Substitutions in a minibinder against endoribonuclease YbeY

The target is endoribonuclease YbeY from an Acholeplasmataceae bacterium.

Target sequence: MIKLNLFNNYGPLDFDPKKNLKKVVKAIKKIEQIKNKHVVSFILVNDEEIHSINKQYRNIDRPTDVISFANIDSSEDGILPYELGDIFISIDKTKEQAKSYEHSFLREFCFLACHGMLHLLGYDHQNPEDEKEMIAKQKLVMKRIGLEKEV

Starting binder: MILTATISGAKDSKIKSALTKLLEKADFTPSKIFITPDDDDPDKVHVKIPAKDNKTGQPYHLPARLRRDKKTGNWTIYLYIKPRKNVYGFDR

In silico complex, binder last:
Amino acid sequence: MIKLNLFNNYGPLDFDPKKNLKKVVKAIKKIEQIKNKHVVSFILVNDEEIHSINKQYRNIDRPTDVISFANIDSSEDGILPYELGDIFISIDKTKEQAKSYEHSFLREFCFLACHGMLHLLGYDHQNPEDEKEMIAKQKLVMKRIGLEKEV
Amino acid sequence: MILTATISGAKDSKIKSALTKLLEKADFTPSKIFITPDDDDPDKVHVKIPAKDNKTGQPYHLPARLRRDKKTGNWTIYLYIKPRKNVYGFDR
């Protein structure tokens, strides 16, 4: 079981973020064959808030769409051993990018959530081989939840 | 390191006030305190705190948890001071 904690620091939304995040998390659990108990947190924010976090933690002075904090702690320190990490998603950037890429808000939201989850699981895109693997996993997750982008 | 405090209710203002005192004791300055109740357990609350270690200037992303004692009705706050996590961005 991957337990999901949702922090809605954005405000009122036109969709059910927790229901859709649960679909993403359940799909990843299945595709990655995760059997152990885990916890993940999603924090929904605006561009102003994610800009501040991006500058503070990545030294990049602009907004971004998603920031993931992957736990480096082992269960050996005994502090929150099931925590995969935290994923900040800017709802403002999600809206902007959904329009820019010409697909639904929901599709973009779930795509960004999926991307953040894969980072928490150790995927990266620092070289072409790792990037190809991560993209393939993102496609499988989006297909499983019925939000694959049409060509 | 784990710092604790006990409060008589889990209103956001009480949680933030108690956490601010704990963070001052550890010499941290929070930028935000994100609070959400647990979906399944009404006696549990989750907290995430972007903060700065005032001694080093190092940014932290601190977790905290609250648990309610059913006998007393009081809540215990557990603030966890631990190393920075790996940070990833996307910029799709």

All structures and binding outcomes described here are computed predictions rather than measurements.

The first mutant combines Y80L and R92E. In the starting binder, the initial parent, Y80 rests on target I79 and L80, while the terminal R92 contacts target D65, Y101 and F111 and forms a salt bridge with E108. The mutant is predicted to bind worse than the parent. L80 of the binder has no stable contact, and E92 touches only target H125, plausibly because the acidic D65 and E108 repel it.

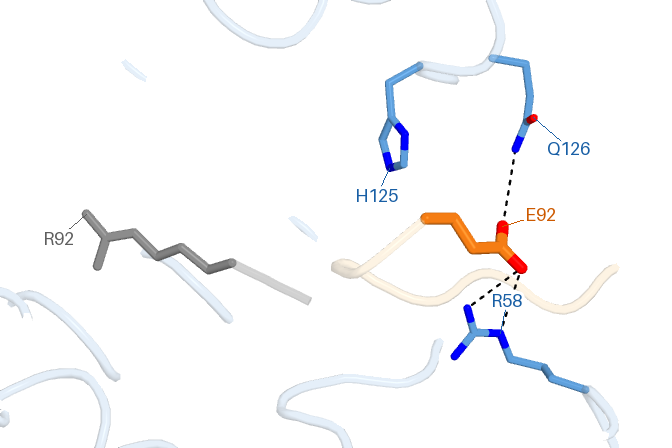
R92E near target R58, H125 and Q126, with the parent overlaid on the new pose (old side chain gray, new orange, target residues blue). The close-ups each come from a single predicted structure, whose polar contacts are dashed; the discussion ignores those that don't recur across predictions.

K85L replaces a loop lysine lying against target A70 and N71. Modelled binding moves downward. Leucine retains only the N71 contact, suggesting that this site prefers a long, charged side chain.

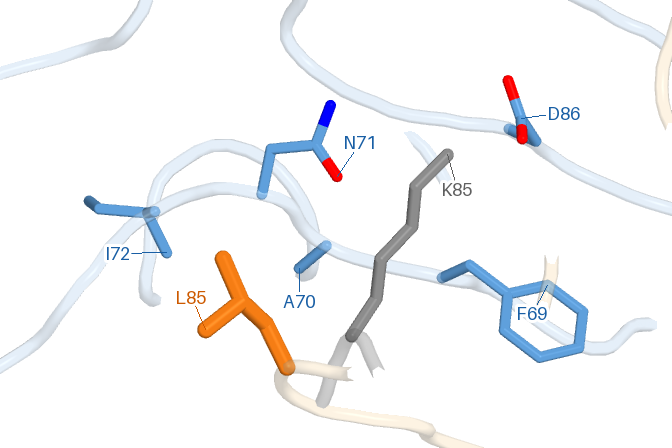
K85L beside target F69, A70, N71, I72 and D86.

F34L and D39I alter a strand 2 ring that contacts target F7, N9, I43, V45 and F88, and a loop aspartate paired with target K18. This mutant is predicted to be a far weaker binder than the parent. It cannot be placed reliably on the target; poorer hydrophobic packing, removal of the charge, or both could be responsible.

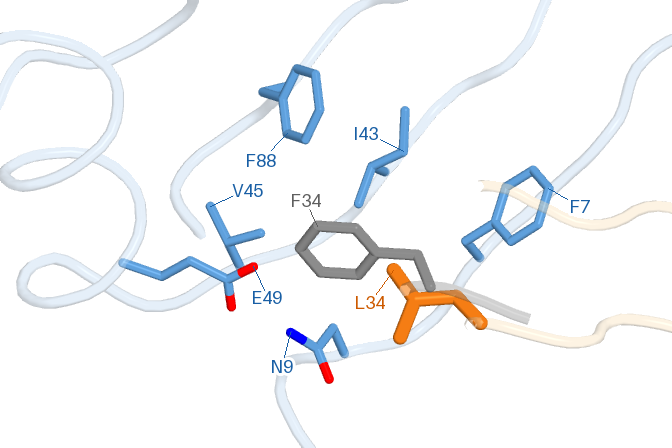
F34L among target F7, N9, I43, V45, E49 and F88.

D40L removes a loop carboxylate that pairs with target K3. In the prediction, it seems to strongly disfavor complex formation. Leucine finds no lasting partner, and binder K48, P63 and Y80 lose contacts with target E83, L80 and I79, respectively. The salt bridge may therefore help position the wider sheet.

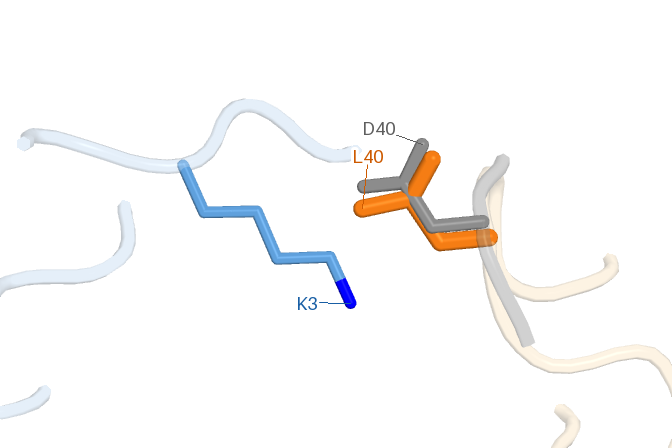
D40L beside target K3.

F34A and F90L change the same strand 2 ring and a second one, in the binder's tail, that nestles among target D65, V66, F111, L112 and H115. Predicted binding is far looser than the parent's. No dependable pose emerges. Both hydrophobic patches are probably underfilled, although their contributions cannot be separated.

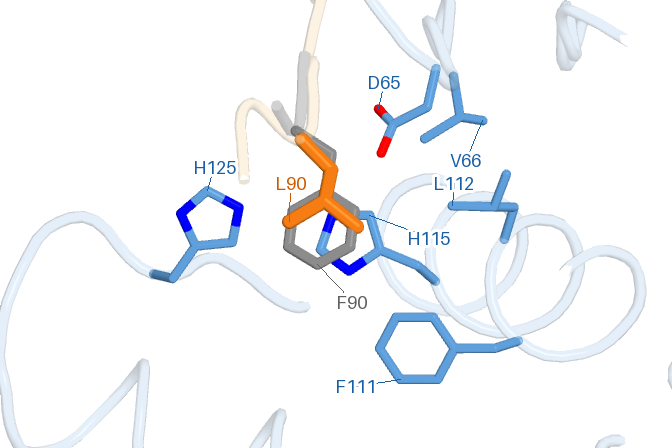
F90L among target D65, V66, F111, L112, H115 and H125.

A51H and P63A affect a strand 3 alanine that grazes target Q56 and Y57 and a strand 4 proline resting on target L80. Computed binding is severely impaired. The binder's placement becomes uncertain, so contacts offer no explanation, though histidine may be too bulky or the proline may help shape the sheet.

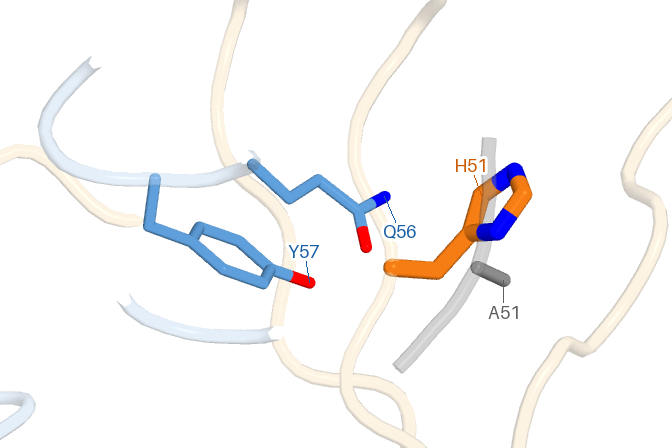
A51H beside target Q56 and Y57.

Y80D puts a carboxylate in place of the strand 5 ring that covers target I79 and L80. The mutant is expected to bind about as well as the parent, which is retained. D80 makes no stable contact, and the binder's K48 and P63 release target E83 and L80, while its N86 gains a hydrogen bond to the target I72 backbone. The ring appears dispensable, which points to R92E as the likelier cause of the first mutant's decline.

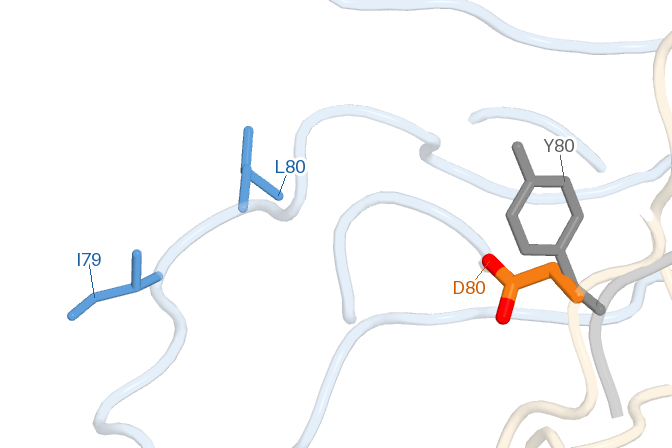
Y80D beside target I79 and L80.

I35V and A51G shorten two strand residues at the margin of the interface, I35 near target F7 and A51 near target Q56 and Y57. Modelled binding moves sharply downward. V35 still only brushes F7, and the G51 backbone gains hydrogen bonds to Q56 and Y57. These contacts do not explain the loss; a flexible glycine or a smaller residue at 35 might destabilize the binder's fold.

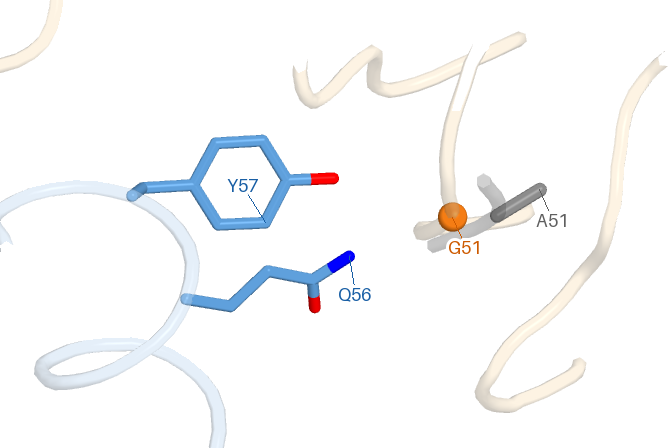
A51G beside target Q56 and Y57.

R65H and K85H replace a strand 4 arginine lying on target L80 and the lysine beside target A70 and N71. The mutant is a much weaker predicted binder than the parent. H85 touches target F69, A70 and N71 and hydrogen-bonds to N71, but binder positions 63, 65 and 80 all lose hold of target L80. That loss, or the reduced positive charge, may outweigh the local gain.

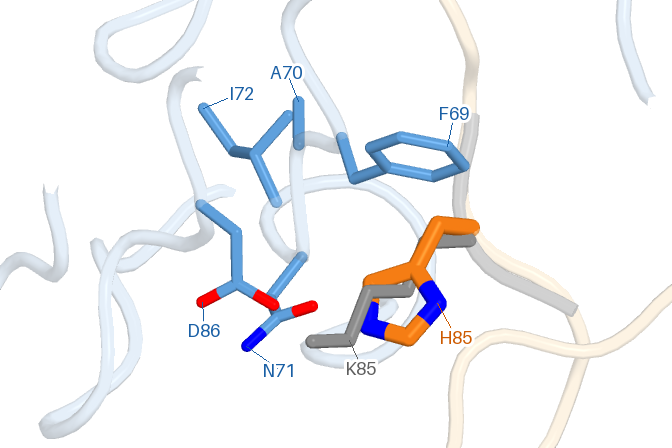
K85H beside target F69, A70, N71, I72 and D86.

F34Y adds a hydroxyl to the ring on the target's F7, I43 and F88 patch, while N86K changes a strand 6 residue that touches target I72 and pairs with the A70 backbone. Together they are predicted to favor complex formation, and this mutant becomes the parent. Y34 keeps most of the packing, gives up target V45 and hydrogen-bonds to target E49; K86 keeps the backbone pairing. Binder S31 and K82 also gain hydrogen bonds to target Q56 and I79. Tyrosine plausibly suits a hydrophobic patch with an acidic rim, but neither substitution is tested alone.

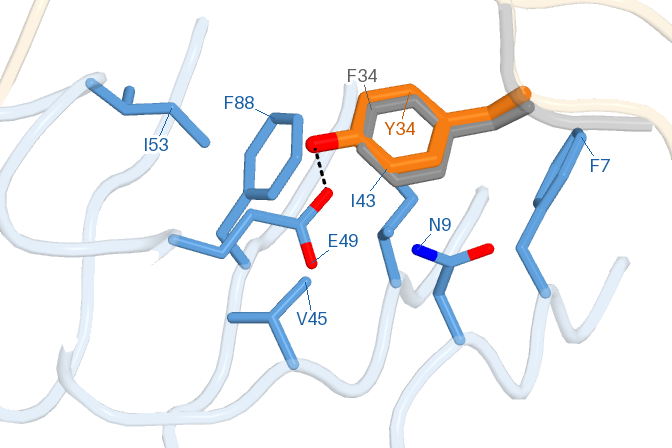
F34Y among target F7, N9, I43, V45, E49, I53 and F88.

T36A and D53N replace a strand 2 threonine, which touches target F7 and hydrogen-bonds to the L6 backbone, and a strand 3 aspartate without a stable target partner. Predicted binding is tighter, and both are carried forward. A36 loses the hydrogen bond but stays on F7, while binder H46 and K86 gain packing against target F7 and I72. A smaller side chain may let the sheet settle closer, or neutralizing position 53 may help indirectly.

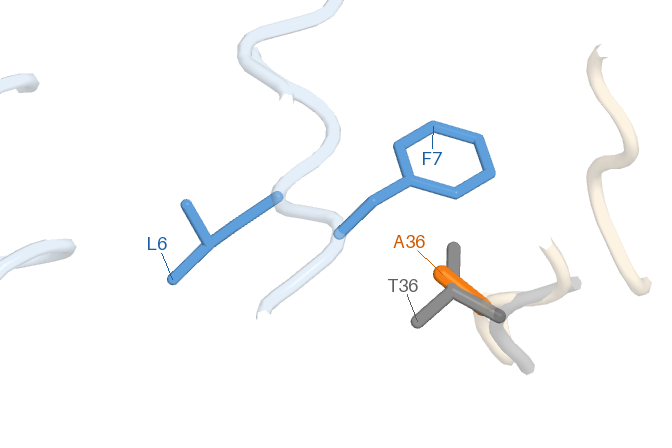
T36A beside target L6 and F7.

Y88K changes a strand 6 tyrosine that pairs with the backbone of target S68 and lies against A70, H119 and D124. Computed binding is essentially unchanged, and the parent stays. Lysine preserves the backbone pairing and H119 contact, adding a salt bridge to target D124 and a hydrogen bond to the Y123 backbone. These polar interactions may offset the lost ring.

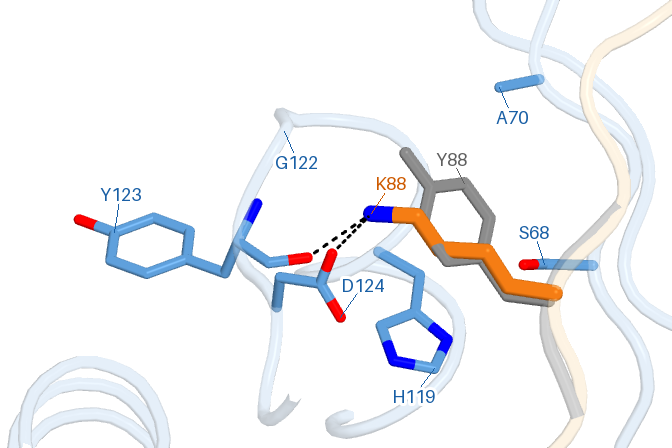
Y88K near target S68, A70, H119, Y123 and D124.

Y80F and R92V alter the ring on target I79 and L80 and the arginine engaging target D65, Y101, E108 and F111. The mutant is predicted to bind worse than the parent. F80 packs as tyrosine does, whereas V92 only skims D65 and Y101, and binder R65 leaves target L80. Loss of the arginine's salt bridge and packing is the likelier cause.

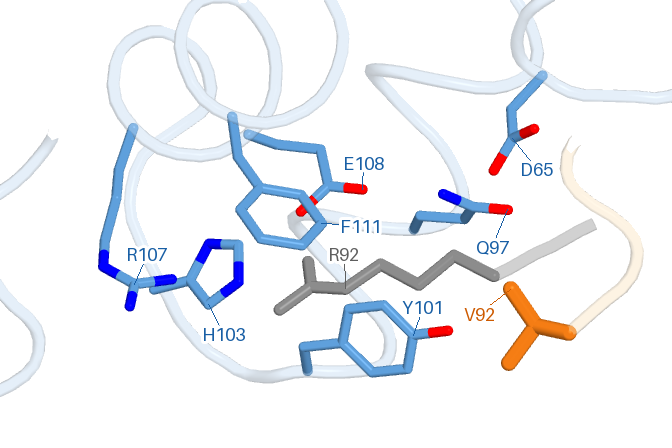
R92V near target D65, Y101, H103, R107, E108 and F111.

Y60F and R65I both lie on strand 4, where Y60 bonds through its backbone to target Y57 and R65 leans on target L80. Modelled binding moves neither up nor down appreciably, and neither is kept. Both contacts persist, presumably because one needs only the main chain and the other only a suitable packing surface.

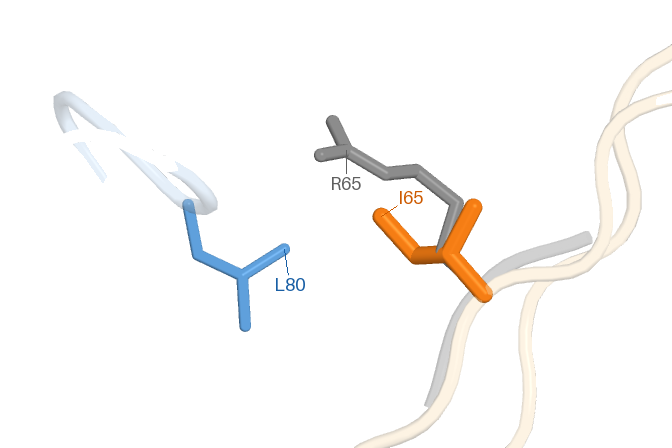
R65I beside target L80.

P50N replaces a strand 3 proline that sits against target Y57. The mutant is a stronger predicted binder than the parent and succeeds it. Asparagine keeps the packing and adds a hydrogen bond to Y57, which probably accounts for the gain, although binder K86 loses contact with target I72.

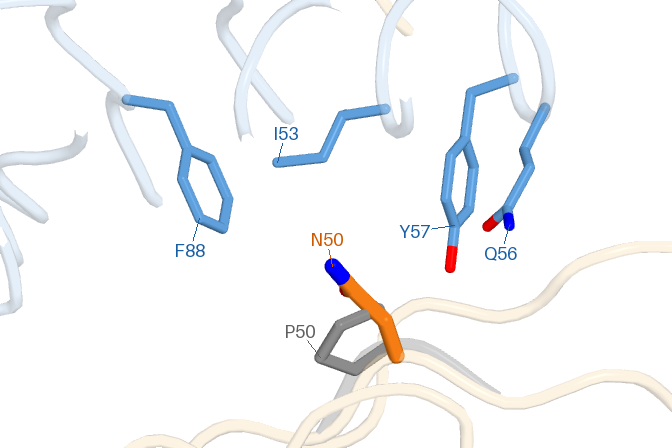
P50N near target I53, Q56, Y57 and F88.

The best design carries F34Y, T36A, P50N, D53N and N86K and is predicted to bind far better than the starting binder.

Final binder: MILTATISGAKDSKIKSALTKLLEKADFTPSKIYIAPDDDDPDKVHVKINAKNNKTGQPYHLPARLRRDKKTGNWTIYLYIKPRKKVYGFDR

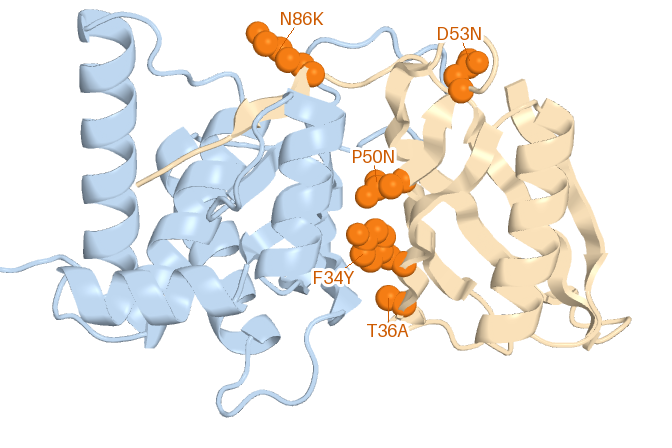
The final complex, with the target pale blue, the binder pale orange and substituted side chains as orange spheres.

The predictions favor an aromatic residue at binder position 34, with tyrosine reaching target E49, and retention of F90 against target F111 and L112, although both inferences rest on paired substitutions. They also favor acidic residues at 40 and possibly 39 facing target lysines, arginine at 92 facing target E108, lysine at 85, and asparagine at 50 to bond with target Y57. A small residue fits at 36. Positions 86 and 88 pair with the target through their backbones and accept lysine, while 60 and 80 tolerate the changes tried on their own or in a neutral pair. Changes to avoid are leucine at 40 or 85 and, on the evidence of double mutants, shrinking the rings at 34 and 90, replacing R92 or A51, or placing histidines at both 65 and 85.